# Nanobody variants against a TIGR04076 family protein from Eubacteriales

Target sequence: MLMRWIASAWDRMGWASAIFVQPMENPSTVTRNNLKEGMLMHKKVKITVLRTEYYQELAEPYAIPNLGMCPFHQKGQVLYSDGINPPDGMCGVAWQVIAPMARQLSLGELVQPSGTWLNDDTIGVFACPDGIRPVIFLLEAE

Starting nanobody, numbered sequentially along the chain: EVQLVESGGGLVQAGGSLRLSCVASGISISGHSMAWYRQPPGNERDWVATIYLDWKSYADSVKGRFTVSRDNAKNTLYLQMNSLEPEDTATYYCWDNDEEIWGQGTLVTVSS

Predicted complex (target, then binder):
């Protein structure tokens, strides 16, 4: 009975929605490399714009008139961060959301538990907080 | 009949400079987010620079050497390329992010 509710919600909403059913009992902040912070050798973090979106059906009722695509980021854009500072050309609002994960990657830490919503725990795939025209970033340590 | 037309490409020796132009017709680019991309021979198209209003951003490989600019009165986007290296050899394309259109490209060849 109890576990069947979780499975039922998972089936109706797909794998992405199943992530929201799993509690944060084991957050990604538990890392095997905590000792590295005291001697920091930050890896460079490659930030790739995988795509930019525009949800017309959301823009029509909620956006300002003539809202266009995100003007700061374009598909294929590649920026590099030290994991601490935003790269030049990074949208400040997007950076506020992705910075914790960029820091984790720069330290060789896992961003998310395997199987949360990614099939690779050495990368990040994240959206900026714009719900109408999100920019989708891939983050990789180099 | 909206189009972007790049020009100013050519053969240049390493260490030299070129200025690329992208002239828009059928639209005004004033207030648009505009970008330059390049495609090296046999490779994918790579982002080079973006300009939006007074805000500019550059790929790490070109920072300090390339400058993106625009002249709204001439409806033209520019890329000033200094200290050119053989690795800058590519076809350069302009992109209008607001219209979602490409130019035809202009070839830049940098010889040693």
């Amino acid at each position: 009975m109890l576990m069947r509710w979780i499975a039922s919600a998972w089936d109706r909403m797909g794998w992405a929605s199943a992530i929201f059913v799993q509690p944060m009992e084991n957050p990604s902040t538990v890392t095997r490399n905590n000792l590295k912070e005291g001697m920091l050798m930050h890896k460079k973090v490659k930030i790739t714009v995988l795509r930019t979106e525009y949800y017309q059906e959301l823009a029509e009722p909620y956006a300002i008139p003539n809202l266009g695509m995100c003007p700061f980021h374009q598909k294929g854009q590649v920026l590099y961060s030290d994991g601490i500072n935003p790269p030049d050309g990074m949208c400040g609002v997007a950076w506020q959301v992705i910075a914790p994960m960029a820091r984790q990657l720069s330290l060789g830490e896992l961003v998310q538990p395997s199987g949360t919503w990614l099939n690779d725990d050495t990368i990040g795939v994240f959206a900026c907080p714009d719900g109408i025209r999100p920019v989708i970033f891939l983050l990789e340590a180099e | 009949e909206v189009q972007l037309v790049e020009s100013g490409g050519g053969l240049v020796q390493a260490g030299g400079s070129l200025r690329l132009s992208c002239v828009a017709s059928g639209i005004s680019i004033s207030g648009h987010s505009m970008a330059w991309y390049r495609q090296p021979p046999g490779n994918e198209r790579d982002w080079v620079a973006t300009i939006y209003l007074d805000w500019k951003s550059y790929a790490d490989s070109v920072k300090g050497r390339f400058t993106v600019s625009r002249d709204n009165a001439k409806n033209t986007l520019y890329l000033q390329m200094n200290s050119l290296e053989p690795e800058d050899t590519a076809t350069y394309y302009c992109w209008d992010n607001d219209e979602e259109i490409w130019g035809q490209g202009t070839l830049v060849t940098v010889s040693s």

All structures and changes in binding described here were computed, and none was measured.

## CDR2 and CDR3 positions

The first variant of the nanobody carried D54S/W55F in CDR2. D54 had no persistent contact, while W55 rested against target F72 and G89. Predicted affinity was far lower, and the starting design remained the baseline. The complex could not be modelled reliably. A smaller ring may have fitted the site poorly, or D54 may have helped shape the loop.

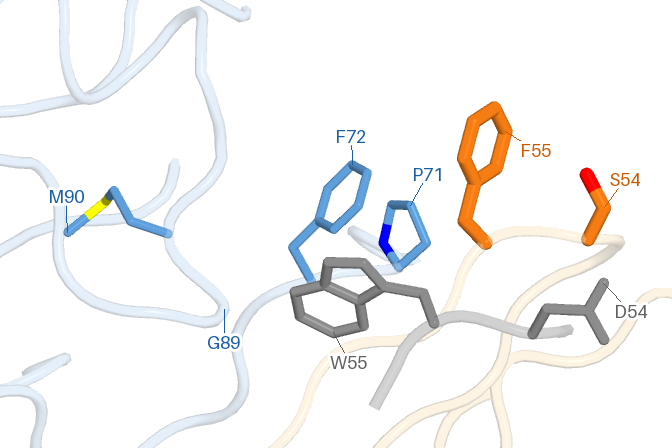
D54S/W55F near target P71, F72, G89 and M90, with old side chains gray, new ones orange and target residues blue. These views use one predicted model apiece and draw its polar contacts as dashes; the text follows the consensus of the predictions, so the two can differ.

T50W/N97M replaced two polar residues. In CDR2, T50 hydrogen-bonded to target Q74, and in CDR3, N97 lay against Q74 and bonded to the target backbone at C70. This variant had much lower predicted affinity and was dropped. Its placement was uncertain, but tryptophan probably crowded Q74, and methionine lacks asparagine's hydrogen-bonding amide.

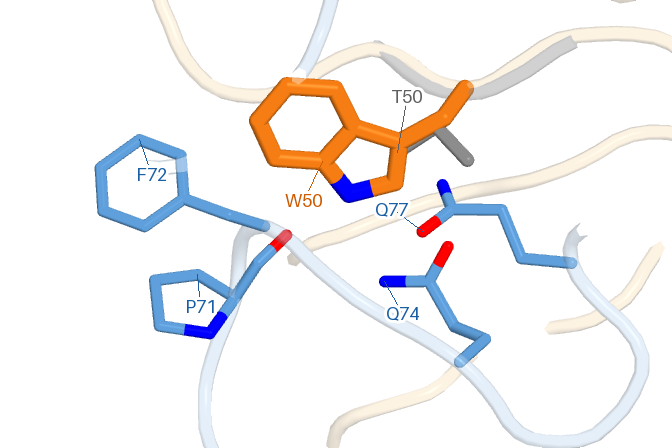
T50W overlaid on the baseline pose, with target P71, F72, Q74 and Q77.

K56R/E100Q altered the edge of the interface, where K56 had no lasting contact and E100 only grazed target M69. Predicted affinity was far higher, and this variant became the baseline. The contacts did not explain the gain, since R56 still had no regular partner and Q100 still only brushed M69. Removing a negative charge may have helped, though arginine could have contributed too.

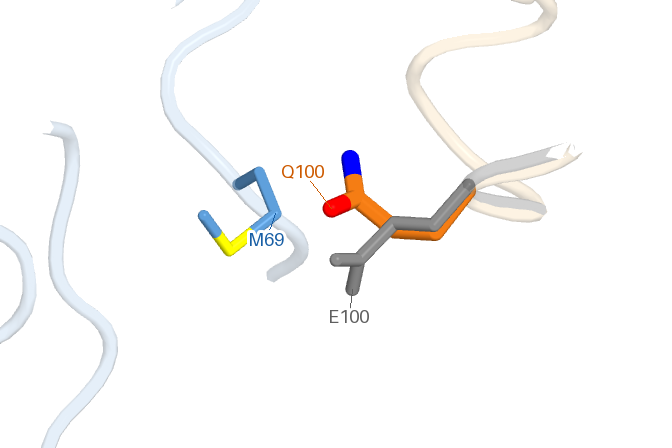
E100Q beside target M69.

## The surface around target P71 and F72

S33K/S57N changed two serines. In CDR1, S33 sat against target P71 and hydrogen-bonded to both its backbone and Q74, while S57 in CDR2 lightly touched target Q77 and G89. The pair left predicted affinity much lower and was not kept. No dependable pose emerged, and a long, charged lysine may not have fitted where serine approached the backbone so closely.

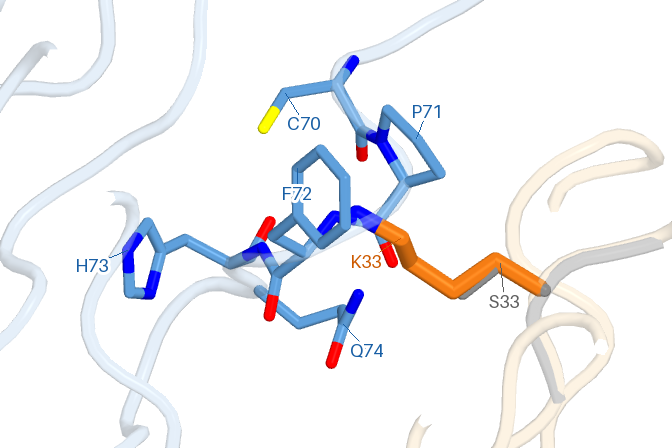
S33K overlaid on the baseline pose, with target C70 through Q74.

S33N/S57T made more conservative swaps at the same serines, one bonded to target P71 and Q74 and the other skimming Q77 and G89. Predicted affinity was again far below the baseline, with no clear binding mode. Both replacements can hydrogen-bond, so even a little extra bulk may have been too much at one of these sites.

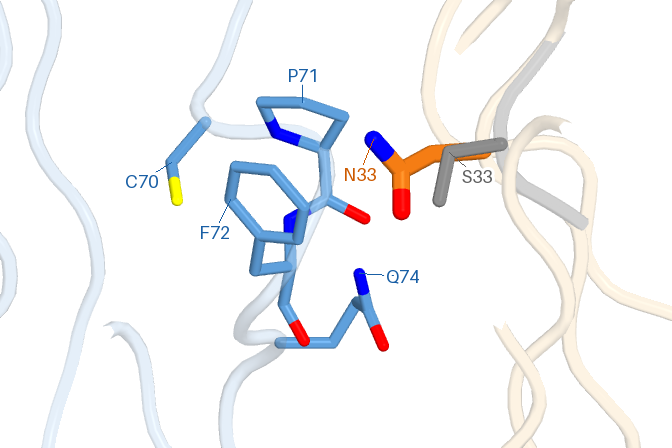
S33N overlaid on the baseline pose, with target C70, P71, F72 and Q74.

T50V/W55M removed the hydroxyl that bonded to target Q74 and the indole that covered target F72 and G89. Predicted affinity was higher, and both swaps joined the baseline. V50 now lay against Q74, and M55 kept the contacts with F72 and G89. Elsewhere in the binder, S57 gained a hydrogen bond to the target backbone at D88 and Q100 settled against M69, while S33 lost its bond to Q74. Valine preserves threonine's shape and methionine is flexible, which may have let the surfaces fit more closely, but neither swap was tested alone.

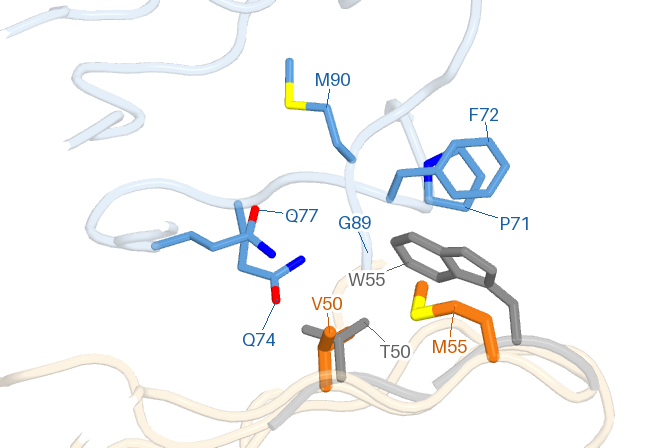
T50V/W55M with target P71, F72, Q74, Q77, G89 and M90.

In Y52Q/S57Y, the swaps replaced a ring resting on target P71 and F72 and the serine newly bonded to D88. The result was a far lower predicted affinity, so the baseline stood. The model gave no trustworthy arrangement. Glutamine probably covered the two target rings poorly, and tyrosine may have been too large at 57.

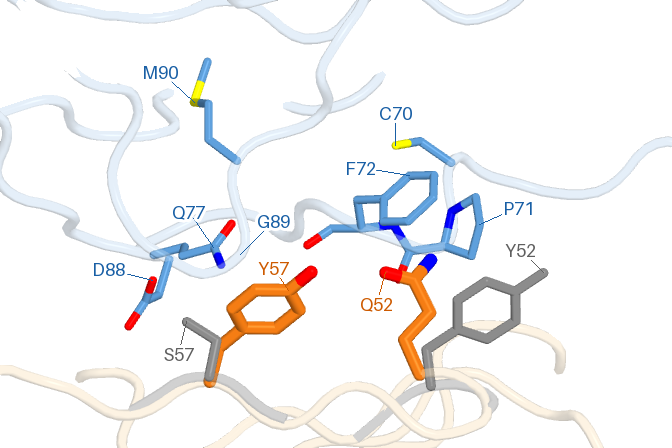
Y52Q/S57Y overlaid on the baseline pose, with target P71, F72, Q77, D88 and G89.

M55F/Q100D changed the binder's contacts with target F72 and G89 (M55) and with M69 (Q100). Predicted affinity was much lower, the pose was unresolved, and the variant was discarded. Phenylalanine at 55 had now appeared in two unfavorable pairs, hinting at a poor fit, but the return of a negative charge at 100 was an equally plausible cause.

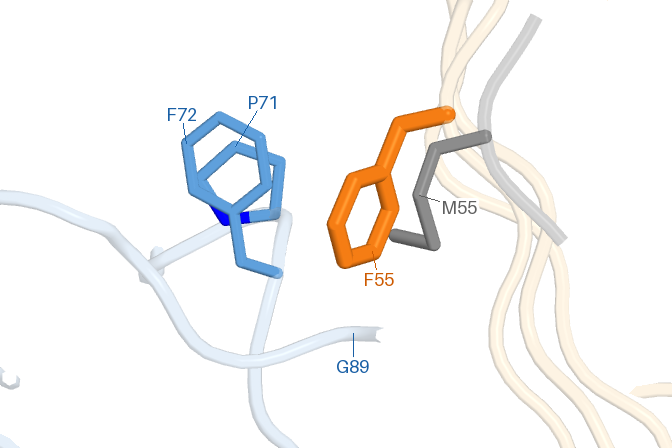
M55F with target P71, F72 and G89.

Y52H/S57D put a smaller, more polar ring in place of the tyrosine on target P71 and F72, and an acid in place of the serine bonded to D88. It fell far short of the baseline in predicted affinity and could not be positioned reliably. Histidine offers less nonpolar surface, and aspartate may have been repelled by target D88.

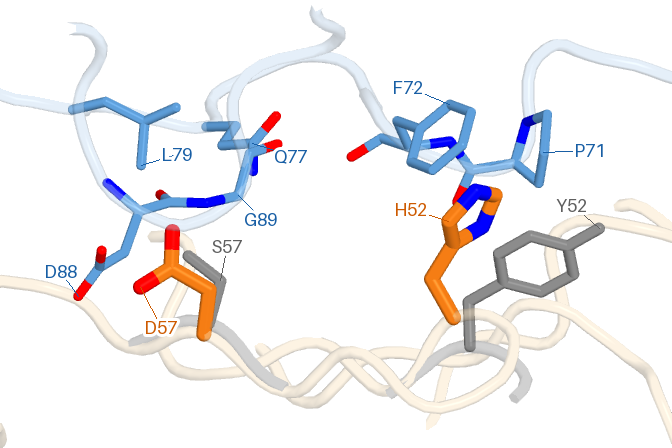
Y52H/S57D overlaid on the baseline pose, with target P71, F72, Q77, L79, D88 and G89.

## Contacts with the target backbone

S57K/N97Y replaced two residues that hydrogen-bonded to the target backbone, at D88 and C70 respectively. Much lower predicted affinity ruled it out, and its geometry was uncertain. Although lysine could in principle pair with D88, both new side chains were probably too long to reproduce the close backbone bonds.

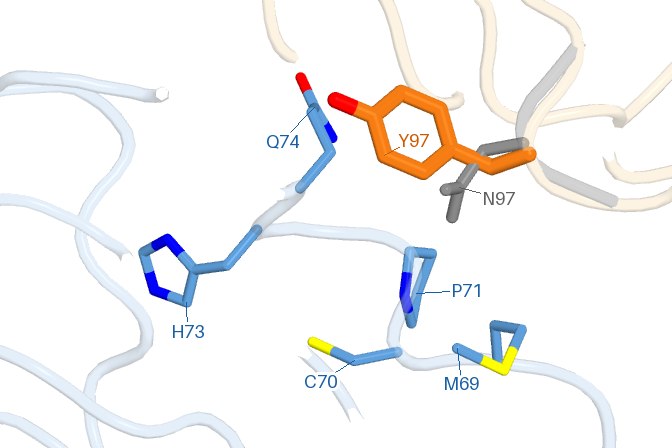
N97Y overlaid on the baseline pose, with target M69, C70, P71, H73 and Q74.

S33E/V50N swapped the serine bonded to target P71 and the valine lying against target Q74. Predicted affinity was far lower, with no well-defined complex, and neither swap was retained. Glutamate cannot ordinarily donate a hydrogen bond to a backbone carbonyl, and asparagine lacks the branched shape shared by threonine and valine. Either could have accounted for the loss.

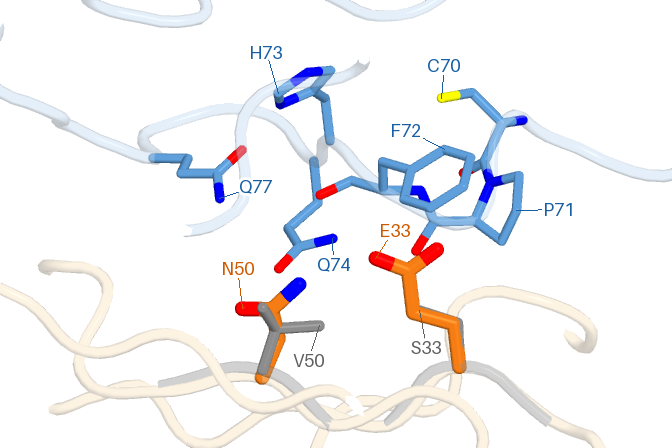
S33E/V50N overlaid on the baseline pose, with target C70 through Q74, and Q77.

For M55T/N97W, the outgoing methionine touched target F72 and G89, and the asparagine bonded to C70. The baseline held, as predicted affinity was much lower. With the pose in doubt, the likely explanations were that threonine was too short to reach F72 or that tryptophan crowded the target backbone.

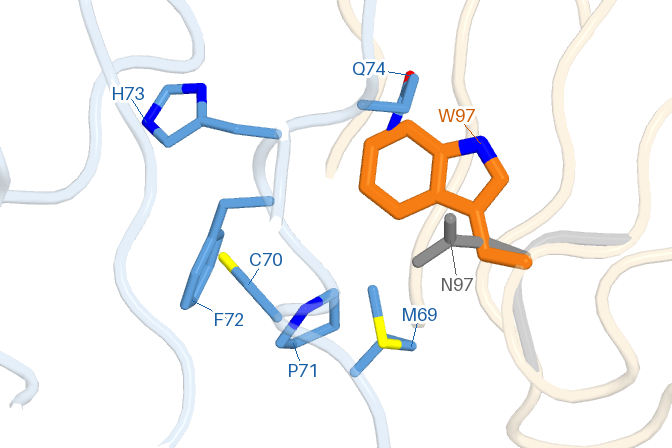
N97W overlaid on the baseline pose, with target M69 through Q74.

S57A/N97D changed the backbone partners of target D88 and C70 while adding no bulk. This variant too ranked far lower in predicted affinity and lacked a reliable pose. Alanine has no hydroxyl, and aspartate has asparagine's shape without its donor group, suggesting that hydrogen bonding mattered as well as size at one or both sites.

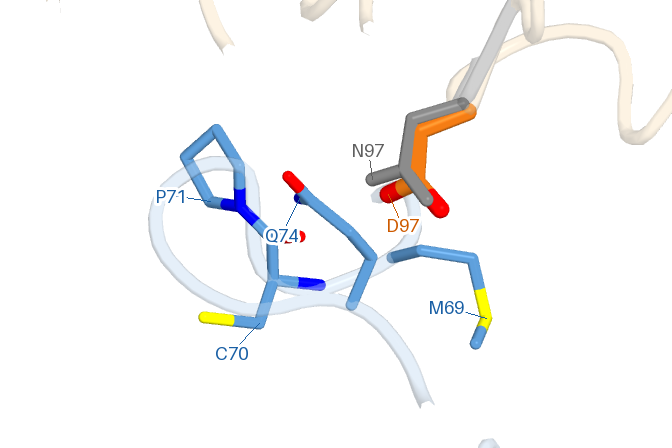
N97D overlaid on the baseline pose, with target M69, C70, P71 and Q74.

S33Y/N97Y placed tyrosines at the positions bonded to the adjacent target residues P71 and C70. Predicted affinity was far lower, and the pair was set aside. No convincing complex was obtained, perhaps because large rings held the binder away from this stretch of backbone.

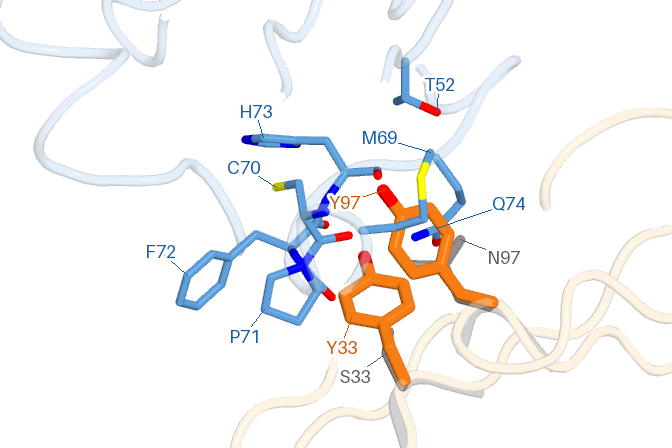
S33Y/N97Y overlaid on the baseline pose, with target T52 and M69 through Q74.

## Side chains facing target M69 to Q74

Y52S/S57N removed the ring lying on target P71 and F72 and enlarged the serine bonded to D88. The variant was left behind with much lower predicted affinity and an uncertain orientation. Serine at 52 probably left both target rings uncovered, although asparagine at 57 had also featured in an earlier loss.

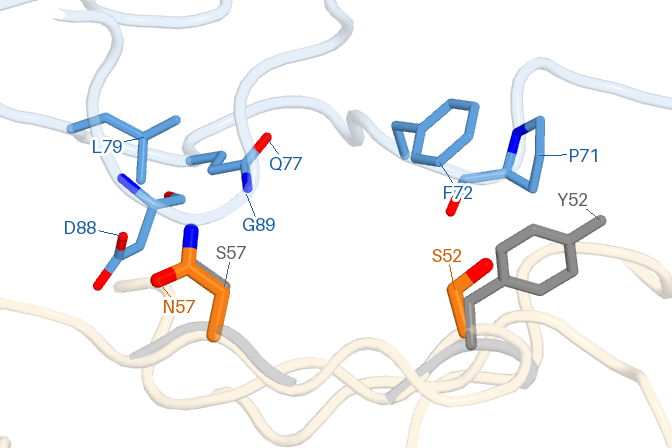
Y52S/S57N overlaid on the baseline pose, with target P71, F72, Q77, L79, D88 and G89.

Y52K/N97D introduced opposite charges in place of the tyrosine on target P71 and F72 and the asparagine bonded to C70. Predicted affinity was well below the baseline, and the binding mode was unclear. Lysine lacks a flat face for those rings, and aspartate again may have forfeited the backbone bond.

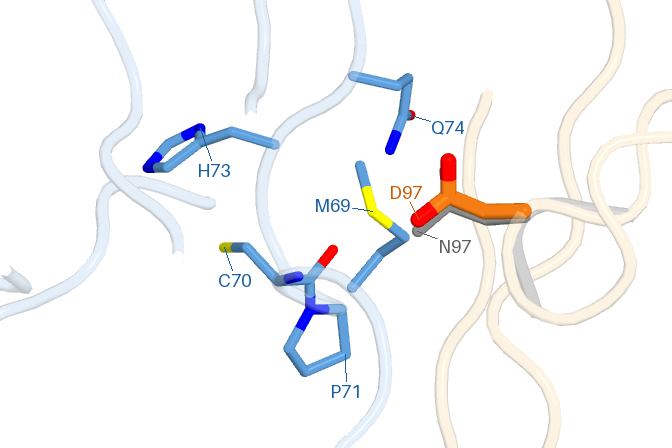
N97D overlaid on the baseline pose, with target M69, C70, P71, H73 and Q74.

W95H/Q100E changed two CDR3 residues, with W95 making only glancing contact with target Q74 and Q100 resting on M69. Predicted affinity was far lower, no pose could be trusted, and the baseline was unchanged. The loss was consistent with an acid being unfavorable at 100, but W95 may also have supported the binder's own structure.

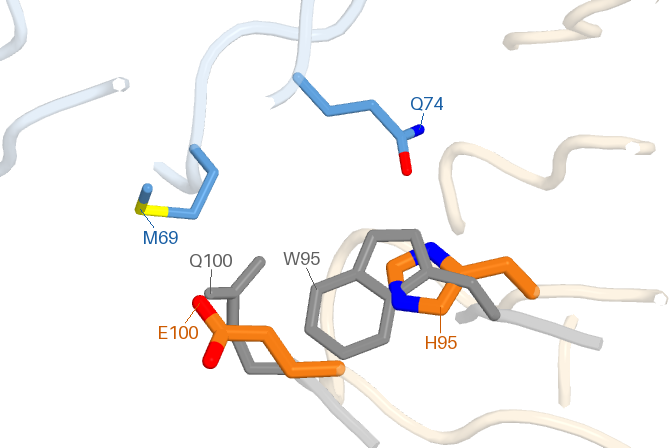
W95H/Q100E with target M69 and Q74.

## The interface as a whole

The best design carried T50V/W55M/K56R/E100Q. Its predicted affinity was far higher than that of the starting nanobody, and its interface was modelled with confidence.

Final sequence: EVQLVESGGGLVQAGGSLRLSCVASGISISGHSMAWYRQPPGNERDWVAVIYLDMRSYADSVKGRFTVSRDNAKNTLYLQMNSLEPEDTATYYCWDNDEQIWGQGTLVTVSS

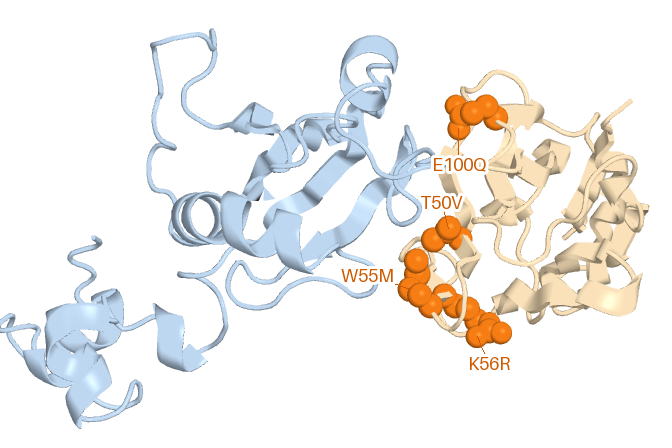
The final complex, with the target pale blue, the binder pale orange and the side chains that differ from the start as orange spheres.

Because every variant paired two swaps, preferences at single positions remained inferences. The predictions favored short hydrogen-bonding side chains against the target's loop backbone, with binder S33 at P71, S57 at D88 and N97 at C70. They also favored nonpolar coverage from aromatic Y52 on target P71 and F72, flexible M55 on F72 and G89, and compact V50 on Q74. At the edge, neutral Q100 beside target M69 was favored in combination with R56.

The untested framework positions completed the interface. Binder Y37 touched target Q74 and bonded to the K75 backbone, W47 bonded to Q74 and lay against it, Q77 and L79, and D60 met Y80.

The predictions argued against added bulk, charge or loss of a hydrogen-bond donor at binder positions 33, 57 and 97, and against replacing Y52 with smaller or charged residues. They also disfavored pairs containing tryptophan or asparagine at 50, phenylalanine or threonine at 55, or an acid at 100.